The binder covers a mostly helical surface on a Rhodanobacteraceae protein, the antitoxin Xre/MbcA/ParS-like toxin-binding domain-containing protein. This patch mixes aromatic, aliphatic and charged side chains and takes in the start of the chain.

Target sequence: MDSGIIRRIVTLAERLEPDRQAVWNWLFNTKIESLDHHAAIELAFAGQGEKVVTMLETALHDETAGHATA

Starting binder, a nanobody (VHH): DVQLVESGGGLVQPGGSLRLSCAASGFTSKNHVIGWFRQAPGKEREFIGAISGNGEGKYYAISERGRFTISRDNSKNTLYLQMNSLRPEDTAVYYCAALVLSDDEYGDLKVNLYWGQGTLVTVSS

The two are predicted to dock like this:
């Protein structure tokens, strides 16, 4: 596993949450309910980081489609 | 730079226990995680578990069933992997790894992944 998937996860998450410290805390500590309550970093290390990317891309598309404020 | 040196590998009988150590140095950011991976011959590298840089988060692979425990002694900058009830299928090279997230001087994300050299664990009678 290399750092590329983790960089992509953080870059996508920062578009939803501009506070980088909050993004980094989320990456390590927040269990993602829709992904069986695993943290994003855990999934990335397990080779399942694309599941996190897909979730974030969906959230970004929903925010854009829902006319979400920046 | 982060440097990681594993030790403690060796030959152990099935059912035995072994504790691996990872001497770590060079961290400049609290935004990091350090952990253990392993790679058995002919297989992909497998995540075992990790600890966050502030010591508050511990993460174990979904397949882990409680035989392995990770811990960190920050006063010695040392990460440990305690392995119990070892089986022949645990035979692998065990790697310490660290992921460090930081900003460069322009505010852009900087992601660095560091690996140790590995330590061989052989479980065999």
């Amino acid at each position: 596993m290399d750092s590329g998937i983790i960089r992509r996860i953080v870059t996508l998450a920062e578009r939803l949450e501009p506070d980088r410290q909050a993004v980094w805390n989320w990456l390590f500590n927040t269990k993602i309910e829709s992904l069986d309550h695993h943290a994003a970093i855990e999934l990335a290390f397990a080779g399942q980081g694309e599941k996190v990317v897909t979730m974030l891309e969906t959230a970004l598309h929903d925010e854009t489609a829902g006319h979400a404020t920046a | 730079d982060v440097q990681l040196v594993e030790s403690g590998g060796g030959l152990v009988q099935p059912g035995g226990s072994l504790r691996l150590s990872c001497a770590a140095s060079g961290f400049t950011s609290k935004n990091h995680v350090i952990g253990w991976f392993r790679q058995a011959p002919g297989k992909e590298r497998e995540f075992i578990g990790a600890i966050s840089g502030n010591g508050e988060g511990k993460y174990y692979a979904i397949s882990e069933r409680g035989r392995f425990t990770i811990s960190r002694d920050n006063s010695k900058n040392t990460l440990y992997l305690q392995m119990n009830s070892l089986r022949p299928e645990d035979t692998a090279v065990y790697y310490c790894a660290a992921l460090v997230l930081s900003d460069d001087e322009y505010g852009d994300l900087k992601v660095n992944l560091y690996w140790g050299q590995g330590t061989l664990v052989t479980v065999s009678s």

Numbering runs sequentially along each chain, without an antibody scheme, and every swap is in the binder. All structures and effects come from computation, and none has been measured at the bench.

## Trial 1: L101F and S102Y

In CDR3 of the starting design, L101 rests on target W24, while S102 has no steady partner. With both made aromatic, predicted affinity falls. The variant cannot be placed reliably on the target, so no contacts explain the loss.

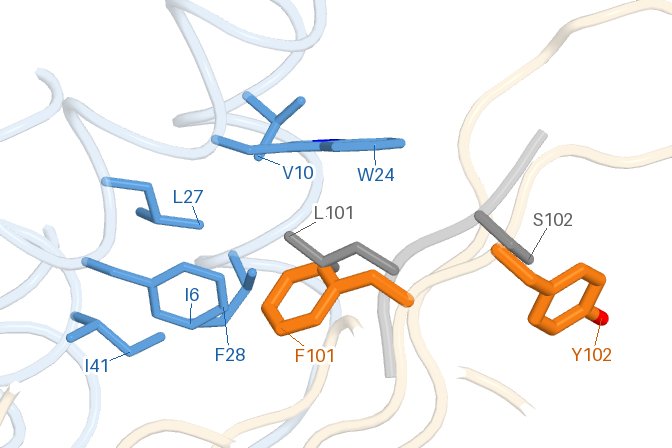
L101F and S102Y near target W24 and F28, with old side chains gray, new ones orange and target residues blue. Dashes in these pictures mark polar contacts in a single prediction; the text follows the consensus of the predictions, so the two can differ.

## Trial 2: L109I and V111Y

Further along CDR3, L109 touches target R7 and V10, and V111 sits against target S3, I6 and R7. The swaps are computed to be unfavorable, leaving the start as the running best. No dependable pose emerges, though tyrosine may be too large for valine's site.

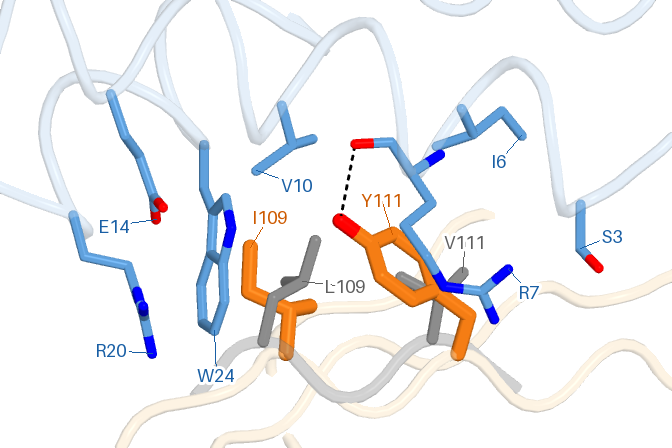
L109I and V111Y beside target S3, I6, R7 and V10.

## Trial 3: S52T and L101W

S52 in CDR2 makes no lasting contact, and L101 lies on target W24. Predicted affinity rises, and both swaps are kept. T52 and W101 each reach target F28, and W101 holds target W24 while N31 loses it. Better coverage of the target's phenylalanine plausibly helps, but neither swap is tested alone.

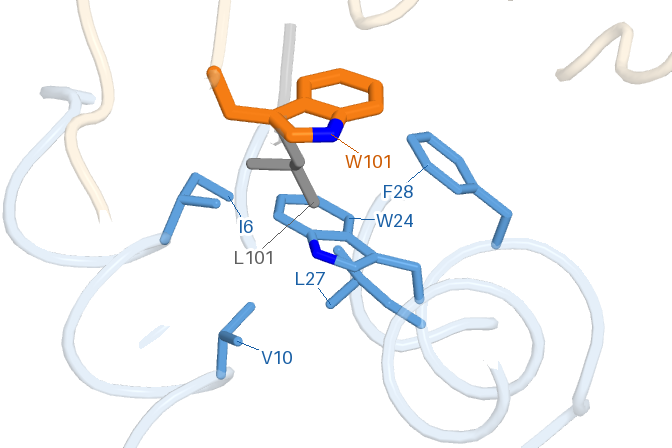
L101W next to target W24 and F28.

## Trial 4: W101L and L113D

W101 spans target W24 and F28, and L113 in CDR3 covers target M1 and D2. This pair is computed to be favorable and enters the running best. L101 reaches both rings, while D113 only grazes target M1 and S3. The binder shifts, returning N31 to target W24 and bringing V33 onto target I41. Leucine appears sufficient at 101, though the movement obscures the source of the gain.

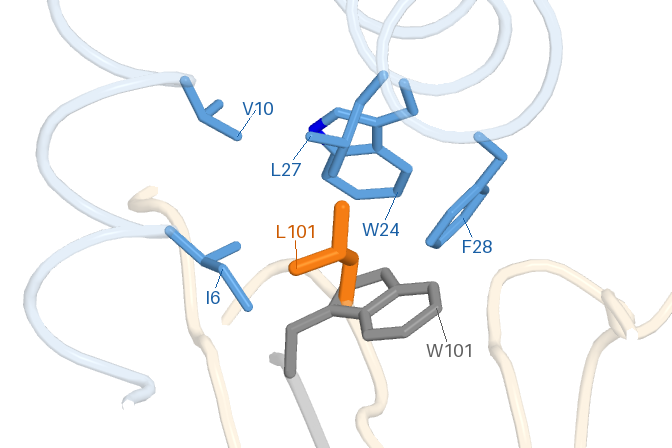
W101L facing target W24, L27 and F28.

## Trial 5: T52Y and E56A

Within CDR2, T52 leans on target F28 and E56 brushes target N29. Predicted affinity falls. Y52 touches target F28, I41 and E42 and hydrogen-bonds to target K31 and E42, while A56 has no steady partner. However, Y59 loses its hydrogen bond to the target F28 backbone, which may outweigh those additions.

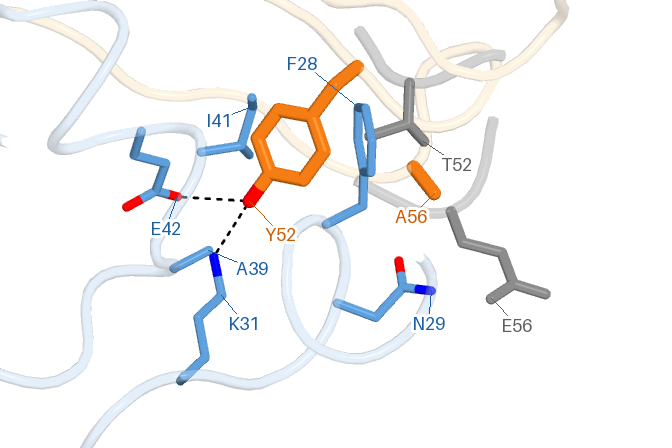
T52Y and E56A among target F28, N29, K31 and E42.

## Trial 6: K58I and D113L

K58 in CDR2 has no regular target contact, and D113 just skims target M1 and S3. Predicted affinity rises, so both swaps carry forward. L113 again covers target M1 and D2, F47 gains target A46, and L99 trades target M1 and S3 for target F45. Restored nonpolar packing is a likely reason, although I58, still without a partner, could act indirectly.

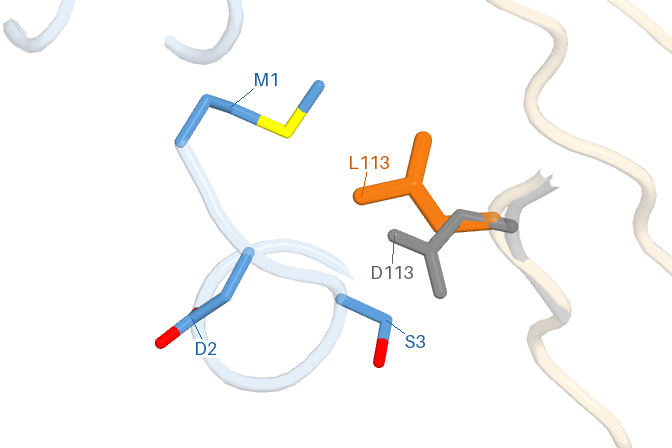
D113L beside target M1, D2 and S3.

## Trial 7: Y59F and V111T

Y59 in CDR2 hydrogen-bonds to the target F28 backbone and lies against target A39, I41 and E42. V111 meets target S3, I6 and R7. The pair is computed to be strongly unfavorable. Lacking a hydroxyl, F59 loses the backbone bond, and T111 hydrogen-bonds to target R7 but leaves target S3 and I6. Either loss could matter, even though side-chain size hardly changes.

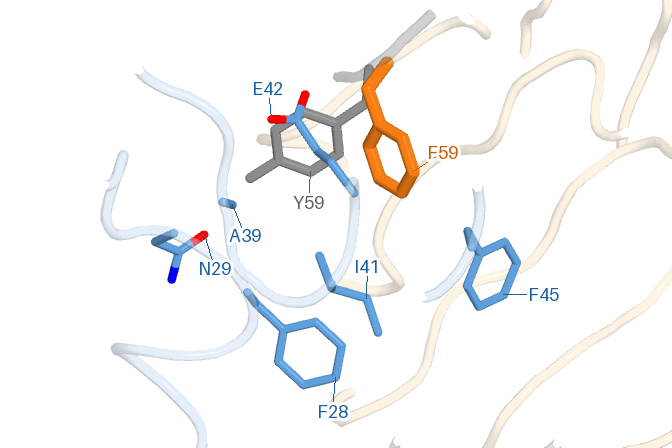
Y59F near target F28, I41 and E42.

## Trial 8: N54R and Y59G

N54 in CDR2 lightly touches target N29, while Y59 supplies its ring packing and backbone bond. Predicted affinity falls steeply. Neither new residue keeps a steady contact, and T52 comes off target F28. Removing the tyrosine side chain is probably the larger cost.

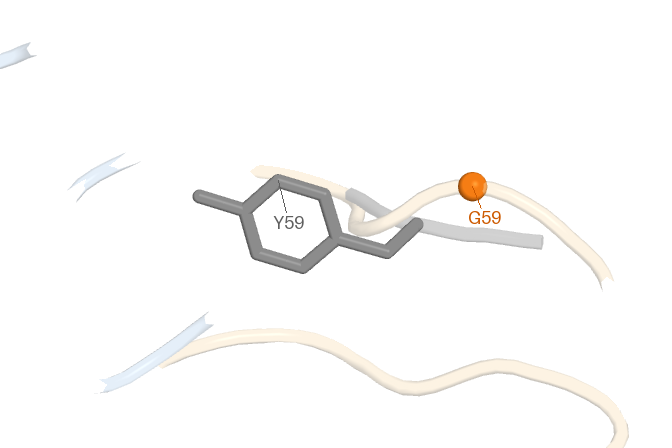
Y59G, with the old binder laid onto the new pose and no target residue near enough to draw.

## Trial 9: Y59H and L109H

Y59 bonds to the target F28 backbone. L109 lies against target V10 and W24, and its own backbone hydrogen-bonds to target R7. The histidines are computed to be highly unfavorable. Yet H59 keeps the backbone bond and adds one to target E42, and H109 bonds to target E14, R20 and W24. Extra hydrogen bonds may not repay the cost of burying polar groups.

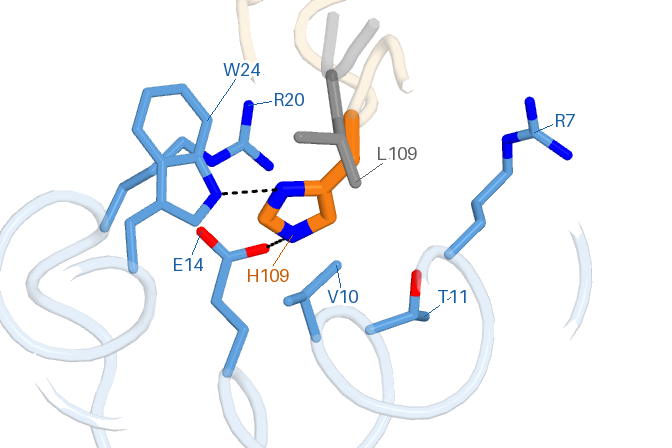
L109H among target V10, E14, R20 and W24.

## Trial 10: N31F and V111E

N31 in CDR1 touches target W24, and V111 fits against target S3, I6 and R7. Predicted affinity falls sharply. F31 reaches target W24, N25 and F28, but E111 makes only glancing contact. The binder moves, and V33, T52 and Y59 lose their hold on target F28. A charge may be poorly suited to valine's snug site.

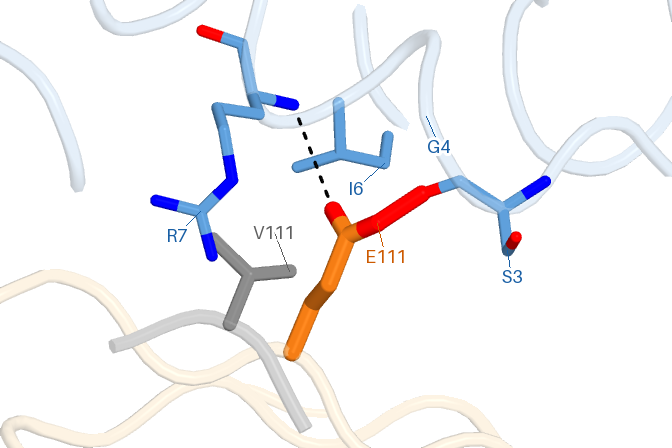
V111E alongside target S3, G4, I6 and R7.

## Trial 11: E56M and D103E

E56 grazes target N29, and D103 in CDR3 forms a salt bridge with target R20. Together the swaps are computed to be very unfavorable. M56 finds no steady partner, while E103 keeps the bridge and also touches target W24. V33 and T52 both leave target F28, so preserving the charge apparently does not guarantee the surrounding fit.

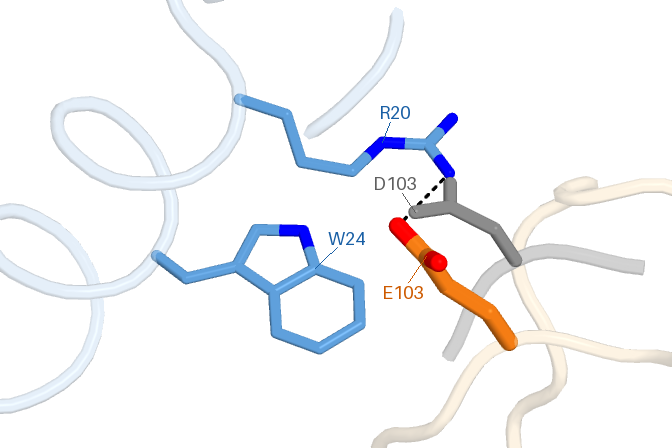
D103E with target R20 and W24.

## Trial 12: N31Y and D108E

N31 rests on target W24, and D108 in CDR3 scarcely reaches target R20. Predicted affinity falls. E108 stays peripheral, while Y31 covers target W24, N25 and F28 and hydrogen-bonds to that asparagine. V33, T52 and Y59 lose their contacts with target F28, suggesting that the new ring gains at their expense.

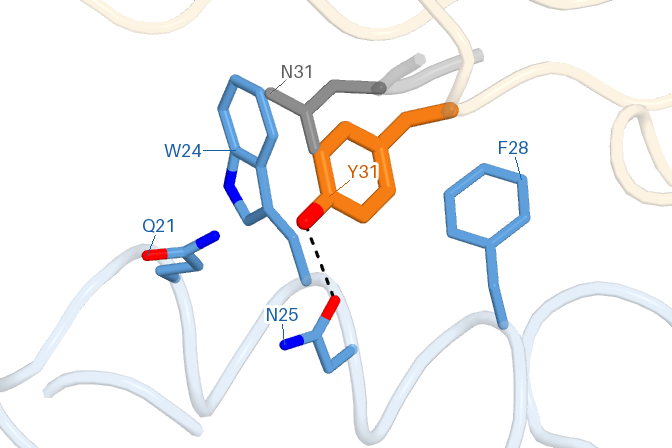
N31Y near target W24, N25 and F28.

## Trial 13: N31Y and H32Y

In CDR1, N31 meets target W24 and H32 skims target F28. With tyrosine at both, predicted affinity falls far below that of the running best. Y31 hydrogen-bonds to target Q21 and N25, and Y32 remains marginal. Y59 loses target A39 and L113 loses target D2, but these modest changes do not explain so large a drop.

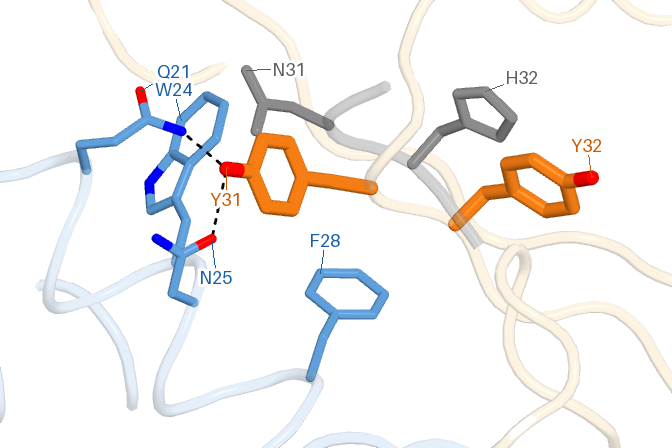
N31Y and H32Y facing target Q21, W24, N25 and F28.

## Trial 14: H32Y and T52S

H32 only brushes target F28, whereas T52 presses against it. The combination is computed to be strongly unfavorable. Y32 still hardly reaches the ring, and S52 leaves it to hydrogen-bond with target N29. Threonine's methyl group may matter, although Y32 also features in the previous large loss.

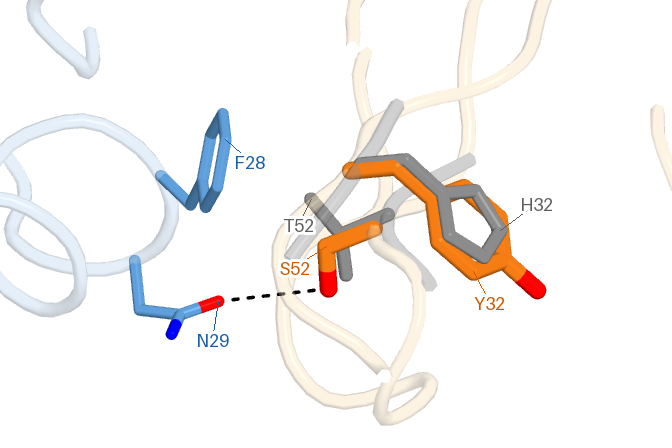
H32Y and T52S beside target F28 and N29.

## Trial 15: H32V and L101Y

H32 sits at the edge of target F28, and L101 bridges target W24 and F28. Predicted affinity falls a long way. V32 has no stable contact, Y101 touches target R20 and W24, and the binder shifts, taking V33 off target I41 and F45. Tyrosine may not fit where leucine does, though the swap at 32 could also reshape CDR1.

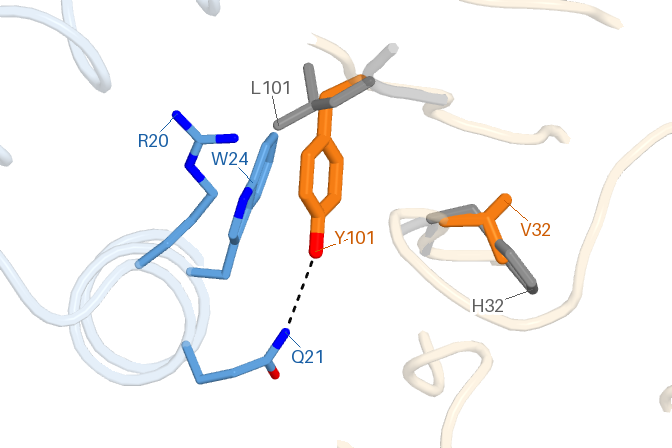
H32V and L101Y near target R20, Q21 and W24, with the old binder laid onto the new pose.

## Trial 16: L101F and L113D

L101 contacts target W24 and F28, and L113 covers target M1 and D2. These swaps are computed to be highly unfavorable. No trustworthy pose is available to explain why. Since D113 allows a pose in trial 4 and F101 also lacks one in trial 1, phenylalanine is the likelier source of the disruption.

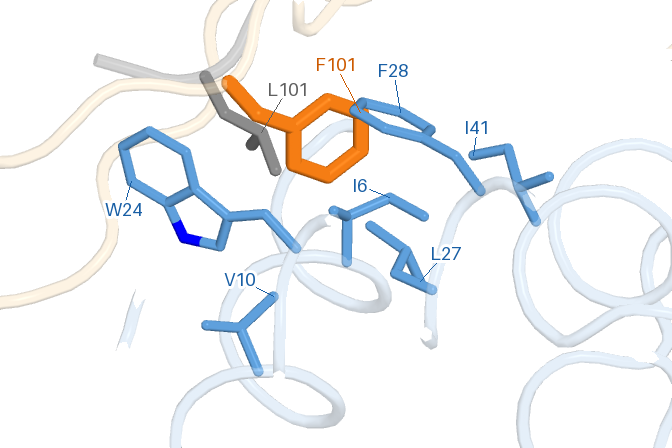
L101F near target W24 and F28, with the variant laid onto the earlier design's pose.

## Trial 17: T52F and D103G

T52 touches target F28, and D103 pairs with target R20. Predicted affinity falls sharply, and the binder's placement is uncertain. Glycine cannot form the salt bridge and phenylalanine may crowd position 52, but their effects cannot be separated.

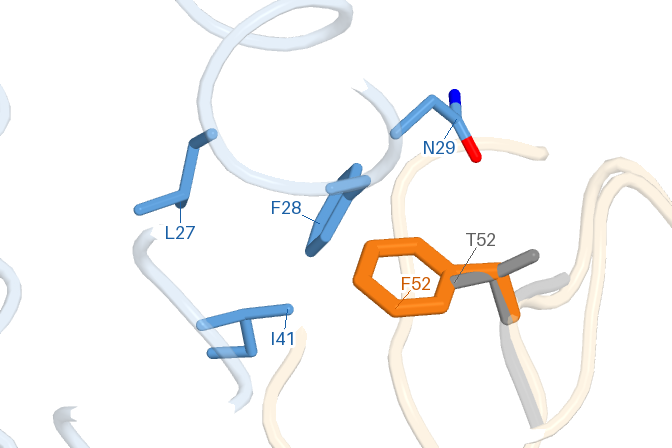
T52F near target F28, N29 and I41, with the variant laid onto the earlier design's pose.

## What the target wants

The best design overall comes from trial 6: DVQLVESGGGLVQPGGSLRLSCAASGFTSKNHVIGWFRQAPGKEREFIGAITGNGEGIYYAISERGRFTISRDNSKNTLYLQMNSLRPEDTAVYYCAALVLSDDEYGDLKVNLYWGQGTLVTVSS

It differs from the start only by S52T and K58I, yet its predicted affinity is far higher, and its interface is modelled with confidence.

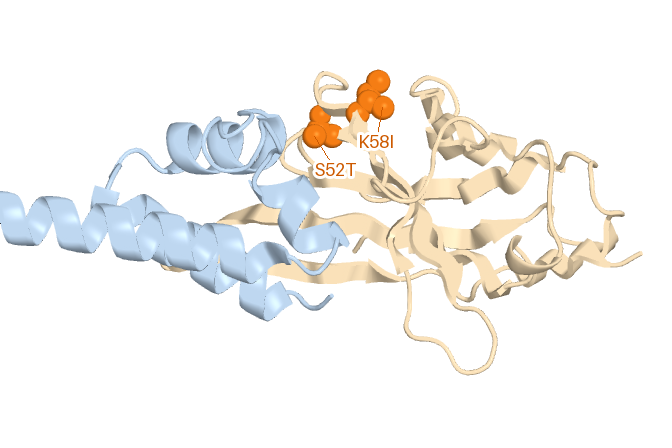
The final complex, with the target pale blue, the binder pale orange and the S52T and K58I side chains as orange spheres.

The predictions favor modestly sized side chains around target W24 and F28, namely N31, V33, T52 and L101. They favor tyrosine at 59, whose ring packs while its hydroxyl reaches the target backbone, and aspartate at 103, opposite target R20. Aliphatic L99, L109, V111 and L113 cover the target's N-terminal stretch, framework F37 and F47 meet target F45, and I58 is retained without a direct contact.

Because swaps come in pairs, lessons about single positions remain inferences. The predictions generally disfavor aromatic replacements at 31, 32, 52 and 101, though W101 appears in one improvement, and they disfavor polar replacements at 109 and 111. Above all, they favor preserving the packing and backbone bond at target F28 over adding hydrogen bonds elsewhere.